The target is a DsbE family thiol:disulfide interchange protein from Aeromonas.

Target sequence: LKGVPFVLNVWASWCPNCRAEHPLLAELAGTVPLYGLNYRDKGEAARAWLELAGNPYRAVLADPDGRLALELGVYGTPETYLFDADGTLLTRHTGELTKEVWQRQFAPLLA

Starting antibody Fv, with heavy (HC) and light (LC) chains each numbered sequentially: VH: QVQLQQSGPELVRPGASVKMSCKASGYRFTKDYMHWVKQRPGQALEWIGMIDPLNDEITLNQKFRGKATLNVDKSSNTAYMQLSSLTSEDSAVYYCARLTLEEAYWGQGTTLTVSS VL: DIQMTQSPASLSASVGETVTITCRASENIYELLTWYQQKQGKSPQLLVYNADYLAEGVPSRFSGSGSGTQFSLKINSLQPEDFGGYFCQHHGNFPPTFGGGTKLEVK

Structure prediction before any mutation:
């Protein structure tokens, strides 16, 4: 996950706001490396959702026991994290990611 | 060990403002959001809002817009909340808390009494 | 805002009894419900997260259950230290809201 800036999105198939932001994630996947952290989800349910809606992630890390989310300090789903090439956290957002949030908080750090 | 040490009790008059503090230790301050919660006797606890110490982004309960202002000072690992235009309805215990999906650490609370 | 309705508001029980406290959400919150214990004059302490996972150090006599809009906290074989306040909280969206609380008193 290091070597270039990347985005990590914490999501679950049962999470309505995660589903609501999915179209934006699909747009962003073409412009920045995007990875998913699948929080306390059933693998079959997660795969079914991504098959239905499209998979925007380069890879999805399973977190069925929530240990990775705990280490990140996740408060809720969805959350979106931007890391630089060295793996340093640059910024994050809790809740549905919107184009306005992306342009204000994330896009300037990728320039 | 995570500790959140809040400032002491406040007795203030209606119409005034108060600023209370929450000093964090035992973890990297910018790792997690700092939440603020109001507790009045006989009423449900109310979430006031949270601030992200990493980027200063605030998410505030609409009920507390214009009432509460949240800030952090990263150099002292301290979060602040200011309450303005105080009325008797603002008399409560106020908590700061470090909340994640799976953990919760609460400060000891700051009692605010608004008395004429 | 999602409304959390907690019942009962108060409950009297004896040591050794089993009690159940419920919370209902006005909208689907899936499993995003937390239970807290709060002793008089103290800050809340985490008991259960994600509806049914016990927090570290919480005795196994506590259990949470439910999903969607209906949730329960069960305390088997009450101990003297279990008397006090209990609250649920959802974090399914913003703002998170709390149940009205249950005061568990010794009979």
């Amino acid at each position: 996950l290091k070597g270039v800036p990347f985005v990590l999105n914490v999501w679950a198939s049962w999470c309505p706001n995660c589903r609501a932001e999915h179209p934006l994630l699909a747009e962003l996947a073409g412009t920045v490396p995007l990875y998913g952290l699948n929080y306390r989800d059933k693998g079959e349910a997660a795969r079914a959702w991504l098959e239905l809606a499209g998979n925007p992630y380069r890879a999805v890390l399973a977190d069925p026991d929530g240990r990775l989310a705990l280490e990140l300090g996740v408060y809720g789903t969805p959350e979106t994290y931007l890391f630089d090439a060295d793996g340093t956290l640059l910024t994050r957002h809790t809740g549905e990611l919107t184009k306005e949030v992306w342009q204000r908080q994330f896009a300037p750090l990728l320039a | 060990q995570v500790q959140l040490q809040q400032s002491g009790p406040e007795l203030v008059r209606p119409g005034a403002s108060v600023k209370m503090s929450c000093k964090a230790s035992g973890y990297r301050f910018t790792k997690d959001y700092m939440h603020w919660v109001k507790q009045r006797p006989g009423q449900a606890l109310e979430w006031i809002g949270m601030i992200d110490p990493l980027n200063d982004e605030i998410t505030l309960n609409q009920k507390f817009r214009g009432k509460a202002t949240l800030n952090v000072d990263k150099s002292s690992n301290t979060a602040y909340m200011q309450l303005s235009s105080l009325t008797s309805e603002d008399s409560a215990v106020y908590y700061c808390a470090r909340l994640t999906l799976e953990e919760a650490y609460w400060g000891q609370g700051t009692t605010l009494t608004v008395s004429s | 805002d999602i409304q959390m309705t907690q019942s009962p508001a108060s409950l009297s029980a004896s040591v050794g009894e089993t009690v159940t406290i419920t919370c209902r959400a006005s909208e689907n919150i899936y499993e995003l419900l937390t239970w807290y214990q709060q002793k008089q004059g103290k800050s809340p302490q985490l008991l259960v997260y994600n509806a049914d996972y016990l927090a570290e150090g919480v005795p196994s006599r506590f259990s949470g259950s439910g999903s969607g809009t209906q949730f329960s906290l069960k305390i088997n074989s009450l101990q003297p230290e279990d008397f006090g306040g209990y609250f649920c909280q959802h974090h399914g969206n913003f703002p998170p809201t709390f149940g009205g609380g249950t005061k568990l008193e010794v009979k």

All structures and outcomes here were predicted by computer, and none has been tested experimentally.

The first mutant combined LC Asn50Glu and LC Tyr53His. LC Asn50 had hydrogen-bonded to target Tyr39, and LC Tyr53 to target Arg40. The modelled interaction was about as strong as in the starting design, which remained the reference. The glutamate formed a salt bridge with target Arg40 while the histidine made no lasting contact, so gains and losses may have cancelled.

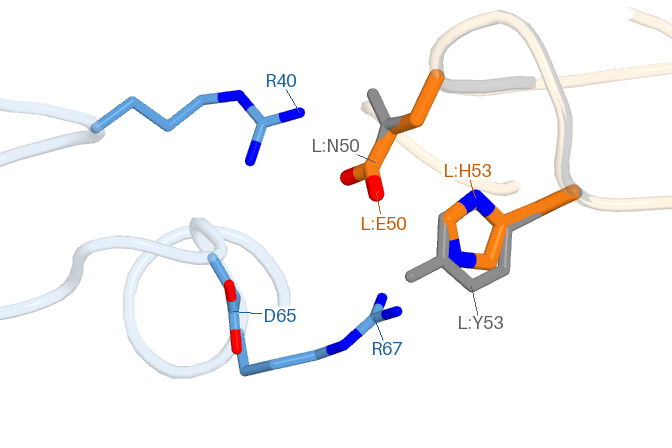
LC Asn50Glu and LC Tyr53His near target Arg40, Asp65 and Arg67, with old side chains overlaid in gray, new ones in orange and target residues in blue. The close-ups each come from a single predicted structure, whose polar contacts are dashed; the discussion ignores those that don't recur across predictions.

HC Glu57Gln altered a CDR-H2 residue that only grazed target Arg92, His93, Arg104 and Gln105. Predicted binding hardly moved, and the reference stayed. The glutamine hydrogen-bonded to target Arg104 and lay against target Gln105, suggesting that a neutral amide served as well as the acid.

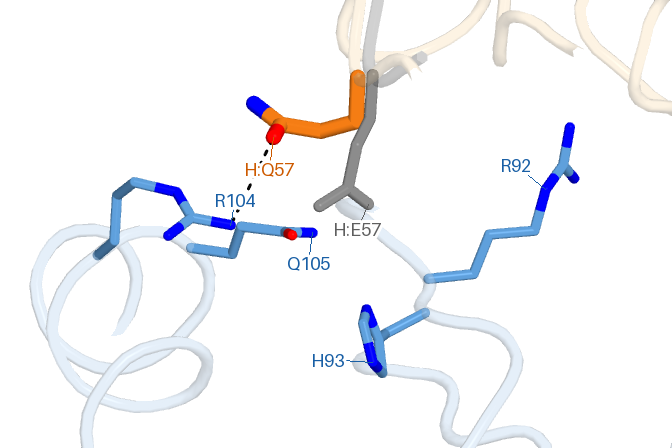
HC Glu57Gln with target Arg92, His93, Arg104 and Gln105.

HC Leu99Val, LC Leu32Phe and LC Pro96Ile came together. HC Leu99 had rested on target Tyr75 and LC Leu32 on target Trp14, while LC Pro96 brushed target Tyr75. This mutant was expected to be a weaker binder. The valine and isoleucine both met target Tyr75, and the phenylalanine added target Tyr39, but HC Glu102 lost its hydrogen bond to that residue. The reshaped side chains may have disturbed the seating of CDR-H3.

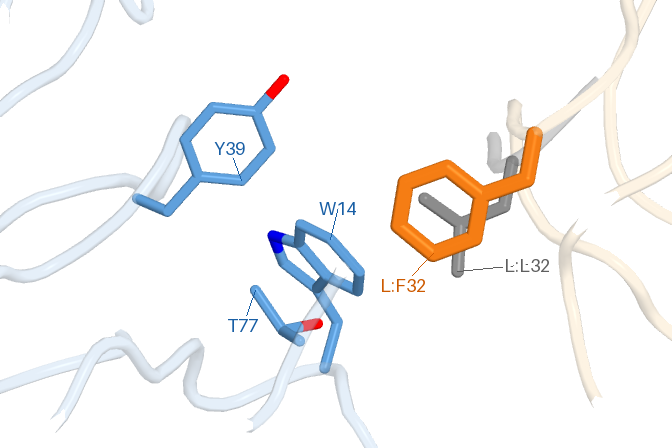
LC Leu32Phe with target Trp14, Tyr39 and Thr77.

In CDR-H1, HC Asp32His replaced an aspartate at the fringe of target Gly73 and Arg92. The modelled interaction got stronger, making this the new reference. The histidine settled against target Gly73. Glycine leaves its backbone exposed, and a flat ring probably covered it better than a short, charged side chain.

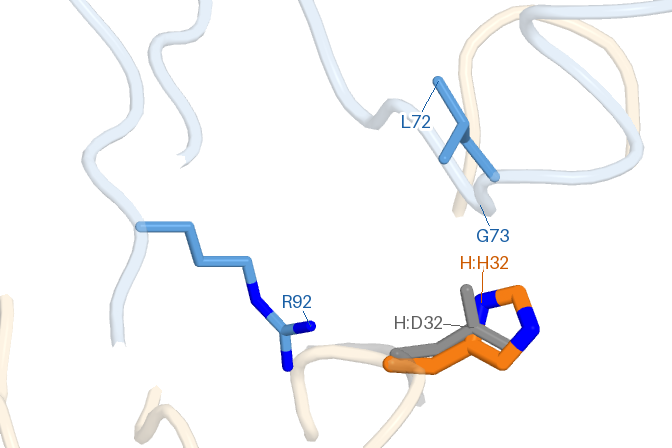
HC Asp32His with target Leu72, Gly73 and Arg92.

HC Tyr33Phe was paired with HC Ile58Thr. The tyrosine had touched target Tyr75, Arg92 and Thr94, hydrogen-bonding to the threonine, while the isoleucine made no regular contact. The pair was expected to give a stronger binder, and both substitutions were carried forward. The phenylalanine gave up the hydrogen bonding but kept the ring contacts and reached target Glu79; HC Thr58 stayed off the target. The ring seemed to matter more than the hydroxyl, though neither substitution could be credited alone.

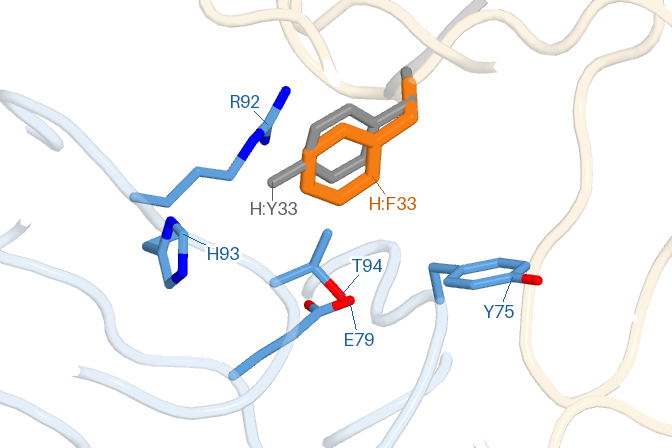
HC Tyr33Phe with target Tyr75, Glu79, Arg92 and Thr94.

The next mutant carried HC Asp52Gly, HC Leu54Glu and LC Tyr53Ser. HC Asp52 had formed a salt bridge with target Arg92, HC Leu54 had lain against target Leu89 and Thr91, and LC Tyr53 had hydrogen-bonded to target Arg40. The modelled interaction got far weaker, and the antibody could not be placed reliably. Stripping side chains from both arginines while putting a charge beside a leucine was plausibly too much at once.

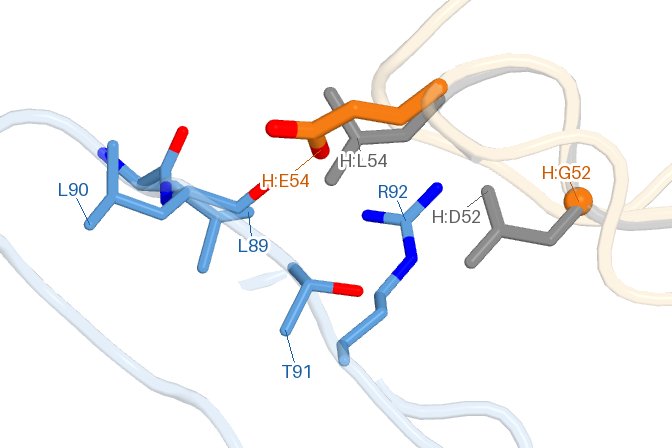
HC Leu54Glu and HC Asp52Gly overlaid on the reference pose, with target Leu89, Thr91 and Arg92.

HC Glu57Gln returned alongside HC Leu101Met and LC Leu32Arg. In this reference, HC Glu57 engaged target Arg104 and Gln105, and LC Leu32 touched target Trp14. HC Leu101 nestled among target Tyr39, Val74, Tyr75 and Gly76, with a main-chain hydrogen bond to the valine. Expected binding was essentially unchanged, so none was kept. The methionine occupied much the same site, its main-chain bond shifting to target Tyr75. The arginine hydrogen-bonded to target Thr77, and the glutamine to target Arg104. These looked like even exchanges.

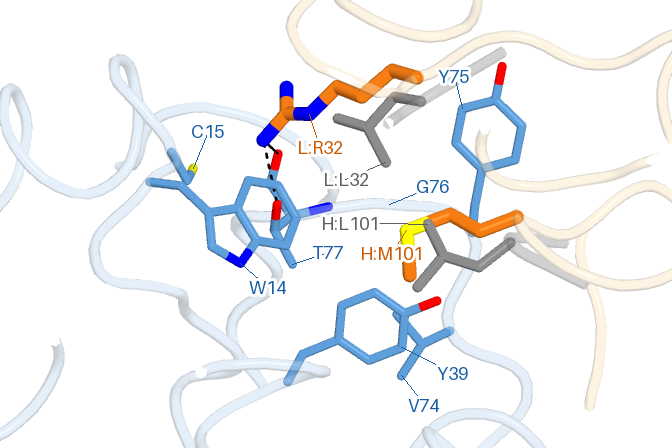
HC Leu101Met and LC Leu32Arg with target Trp14, Tyr39, Tyr75, Gly76 and Thr77.

HC Leu54Trp enlarged the side chain lying against target Leu89 and Thr91. The result was expected to be a much weaker binder. The tryptophan touched target Thr88, Leu89 and Leu90 and made backbone hydrogen bonds there, but HC Asn55 lost its bond to the backbone of target Arg92. The bulky ring may have pushed CDR-H2 out of position, at a cost its new contacts could not repay.

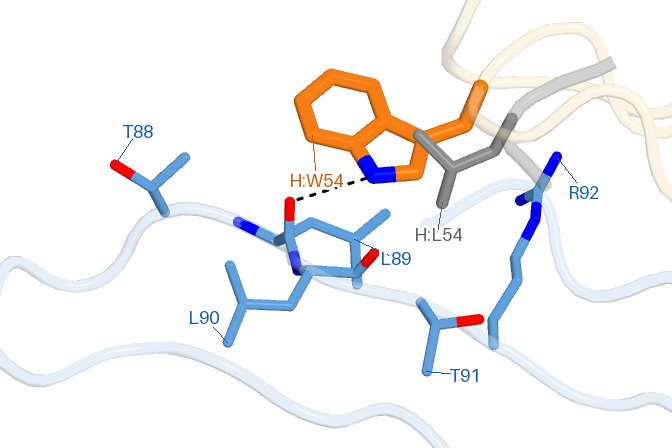
HC Leu54Trp with target Thr88, Leu89, Leu90, Thr91 and Arg92.

With LC Pro96Met, a CDR-L3 proline that skimmed target Tyr75 was changed on its own. The modelled interaction weakened. The methionine did lie against that tyrosine, so the contacts did not explain the loss. Since isoleucine here had also appeared in a mutant predicted to be weaker, the rigid proline may help shape the loop.

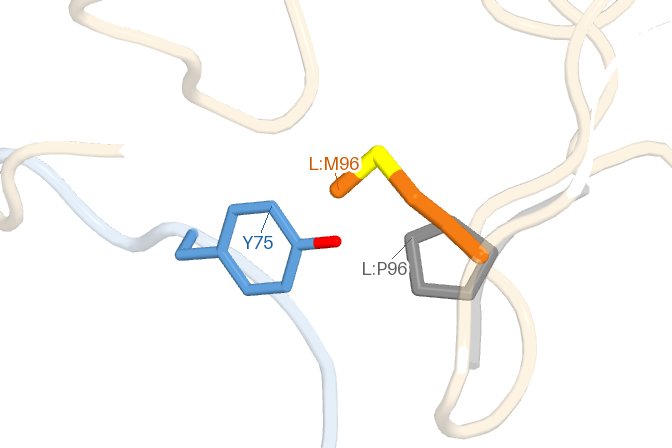
LC Pro96Met with target Tyr75.

HC Leu101Phe put a ring in place of the leucine among target Tyr39, Val74, Tyr75 and Gly76. This mutant was expected to bind about as well as the reference, which was retained. Like methionine, phenylalanine filled the site and moved the main-chain bond to target Tyr75. HC Leu99 and LC Asn50 lost their contacts, perhaps offsetting any benefit from the extra bulk.

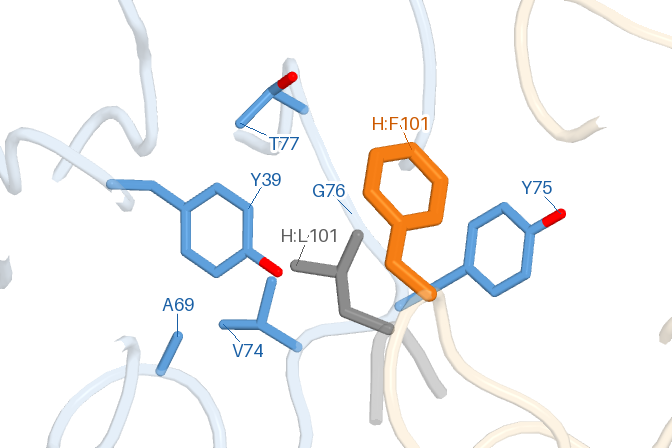
HC Leu101Phe with target Tyr39, Val74, Tyr75, Gly76 and Thr77.

LC Leu32Tyr and LC Tyr49Met changed the leucine on target Trp14 and a framework tyrosine marginally touching target Arg40. The modelled interaction held level, and neither was adopted. The new tyrosine touched target Trp14 and Tyr39 and hydrogen-bonded to target Thr77, while the methionine stayed clear. The contacts did not reveal why this brought no gain.

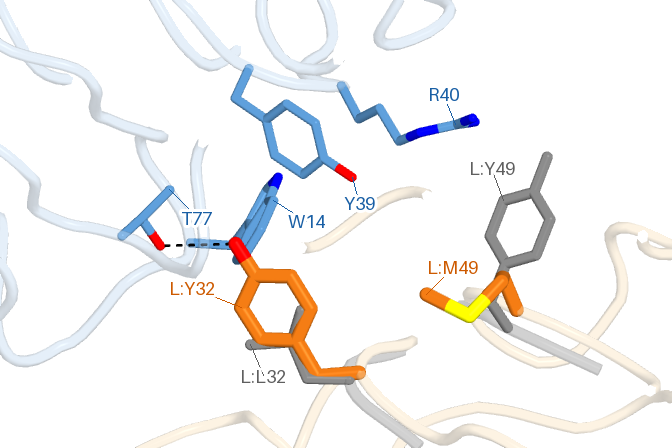
LC Leu32Tyr and LC Tyr49Met with target Trp14, Tyr39, Arg40 and Thr77.

LC Asn50Trp replaced the asparagine hydrogen-bonded to target Tyr39. No real change in predicted strength followed, and the reference stood. The tryptophan spread across target Trp14, Tyr39 and Arg40, but HC Leu99 and HC Thr100 lost contact and HC Leu101 lost its main-chain bond. The light chain apparently gained at the expense of CDR-H3.

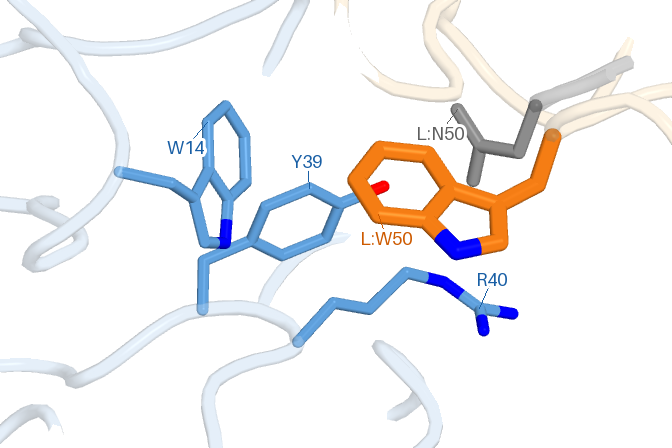
LC Asn50Trp with target Trp14, Tyr39 and Arg40.

HC Leu101Gln and LC Leu32Ala exchanged the leucines beside target Tyr39 and Trp14, respectively. The modelled interaction became much weaker. The glutamine stayed in the site and hydrogen-bonded to target Tyr39, whereas the alanine no longer reached the target. Burying a polar amide where nonpolar side chains had been tolerated was probably costly, and the alanine may have left a gap; their shares could not be separated.

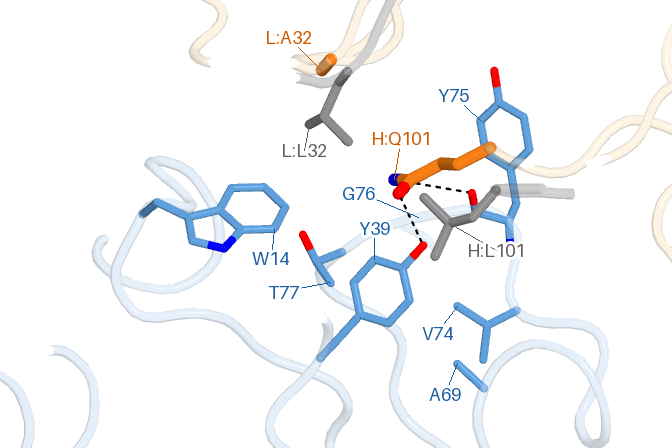
HC Leu101Gln and LC Leu32Ala with target Trp14, Tyr39, Tyr75 and Gly76.

Another mutant joined LC Tyr30Arg, LC Leu32Ile and LC Asn50Asp. The tyrosine had covered target Trp14 and Pro16, hydrogen-bonding to the former's backbone; the leucine had also touched target Trp14, and the asparagine had bonded to target Tyr39. A weaker binder was expected. The arginine and isoleucine still met target Trp14, and the aspartate formed a salt bridge with target Arg40. However, target Pro16 lost its ring partner and target Tyr39 its bonds to LC Asn50 and HC Glu102, which together may have outweighed the bridge.

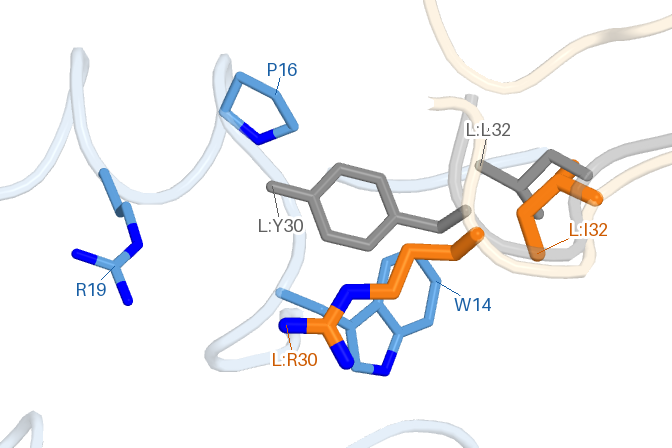
LC Tyr30Arg and LC Leu32Ile with target Trp14, Pro16 and Arg19.

HC Glu57Gln was then combined with LC Gly92Tyr. The glutamate had a salt bridge to target Arg104 and a hydrogen bond to target Gln105, while the CDR-L3 glycine only just reached target Asn17. The modelled interaction strengthened, and both entered the reference. The glutamine kept contact with both its partners. The tyrosine lay against target Pro16, and its backbone hydrogen-bonded to target Asn17. Rings stack well on proline, and HC Glu57Gln had earlier been neutral alone, so the tyrosine was the likelier contributor, though it was never tried separately.

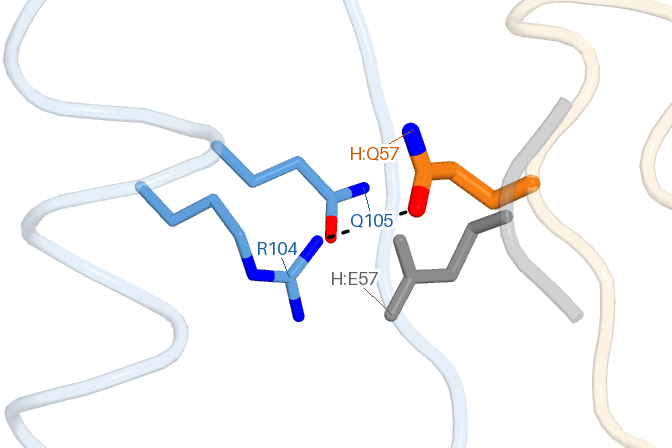
HC Glu57Gln with target Arg104 and Gln105.

HC Asn55Met and LC Tyr30Ile replaced an asparagine hydrogen-bonded to target Thr91 and the backbone of target Arg92, and a tyrosine resting on target Pro16. This mutant was expected to be a far weaker binder, and no dependable binding arrangement emerged. Methionine cannot reproduce the amide's hydrogen bonds, which may have loosened CDR-H2, although the isoleucine could also have contributed.

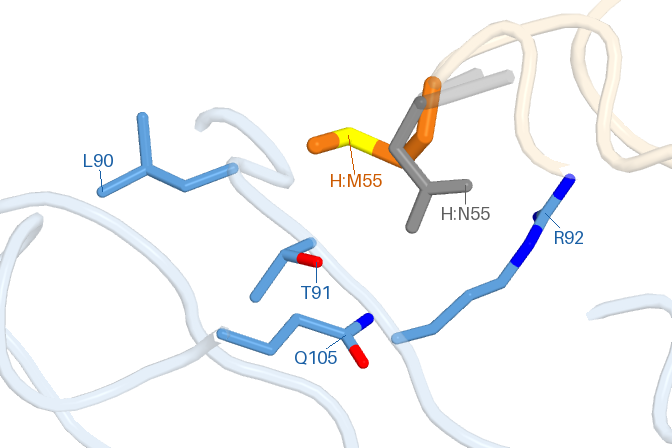
HC Asn55Met with target Leu90, Thr91, Arg92 and Gln105.

HC Phe33Tyr, a reversion, came with HC Asp56Gly and LC Tyr30Ala. The phenylalanine had touched target Tyr75, Arg92 and Thr94, the aspartate had no consistent partner, and the tyrosine had rested on target Pro16. The modelled interaction grew stronger, and all three were kept. HC Tyr33 regained a hydrogen bond to target Thr94, the glycine stayed off the target, and the alanine made only faint contact. Glycine may have eased the CDR-H2 turn, and LC Tyr92 may have made the other ring on target Pro16 dispensable. Because both tyrosine and phenylalanine at HC position 33 had featured in gains, the hydroxyl's value stayed uncertain.

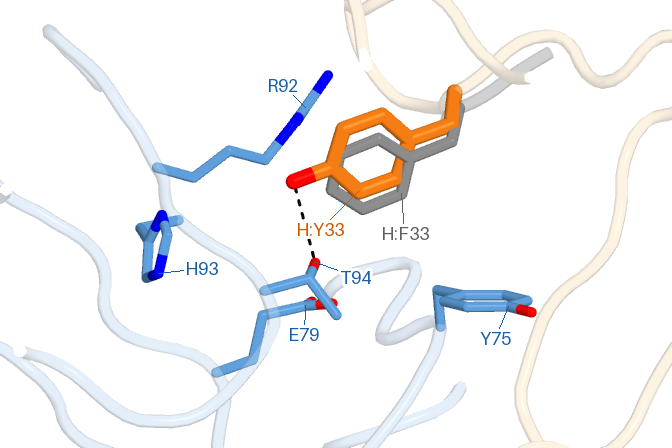
HC Phe33Tyr with target Tyr75, Glu79, Arg92 and Thr94.

HC Asp52Glu, HC Leu101Phe and LC Tyr49Phe were made together. The aspartate had lain against target Arg92 in a salt bridge, the leucine had filled its site by target Tyr39, and the tyrosine now hydrogen-bonded to target Arg40. The combination was expected to be a weaker binder. The glutamate kept the bridge without the close packing, and HC Thr30 lost its backbone bond to target Arg92. HC Phe101 sat much as before, and LC Phe49 touched target Arg40 without a hydrogen bond. As HC Leu101Phe alone had been neutral, the longer acid or the missing hydroxyl was the likelier cause.

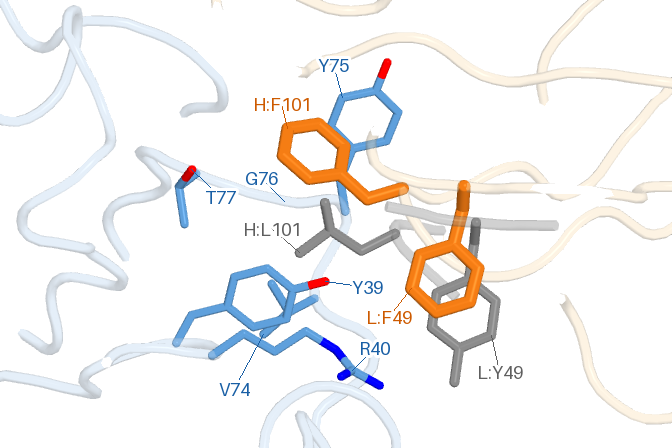
HC Leu101Phe and LC Tyr49Phe with target Tyr39, Arg40, Tyr75, Gly76 and Thr77.

The best design overall was the reference established by HC Phe33Tyr, HC Asp56Gly and LC Tyr30Ala. It differed from the start by HC Asp32His, Asp56Gly, Glu57Gln and Ile58Thr, and by LC Tyr30Ala and Gly92Tyr. Its interface was confidently predicted, and it was expected to be a far stronger binder than the starting antibody.

Final sequences: VH: QVQLQQSGPELVRPGASVKMSCKASGYRFTKHYMHWVKQRPGQALEWIGMIDPLNGQTTLNQKFRGKATLNVDKSSNTAYMQLSSLTSEDSAVYYCARLTLEEAYWGQGTTLTVSS VL: DIQMTQSPASLSASVGETVTITCRASENIAELLTWYQQKQGKSPQLLVYNADYLAEGVPSRFSGSGSGTQFSLKINSLQPEDFGGYFCQHHYNFPPTFGGGTKLEVK

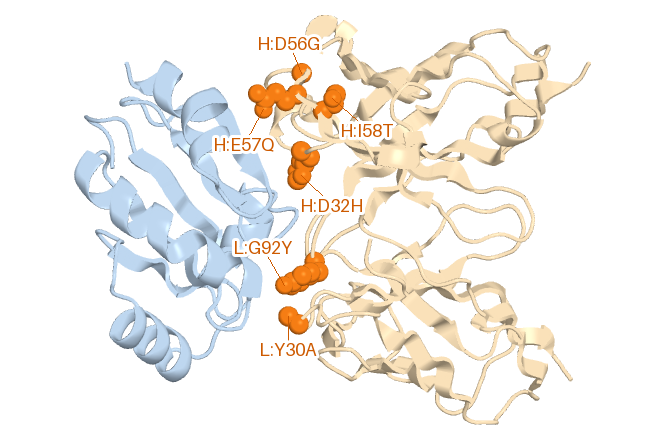
The whole final complex, with the target in pale blue, the antibody in pale orange and side chains differing from the start as orange spheres.

Against this target, the predictions favored surrounding target Tyr75 with rings and nonpolar side chains, including an aromatic at HC position 33, HC His35, HC Leu99 and LC Phe94. Beside it, HC position 101 suited leucine, methionine or phenylalanine, with a main-chain bond to the target. Around target Leu89 to Arg92, they favored the short acid HC Asp52, the moderately sized HC Leu54 and the amide of HC Asn55. Target Tyr39 and Arg40 were served by polar partners, notably HC Glu102 and LC Tyr49. Gains came with rings where small residues had scarcely reached: HC His32 on target Gly73 and, probably, LC Tyr92 on target Pro16.

The predictions argued against tryptophan at HC position 54 and replacing LC Pro96. Less certainly, because these came in combinations, they disfavored removing or lengthening HC Asp52, losing HC Asn55, and pairing a polar residue at HC position 101 with a tiny one at LC position 32. Added contacts often brought no predicted benefit when neighboring residues lost their own.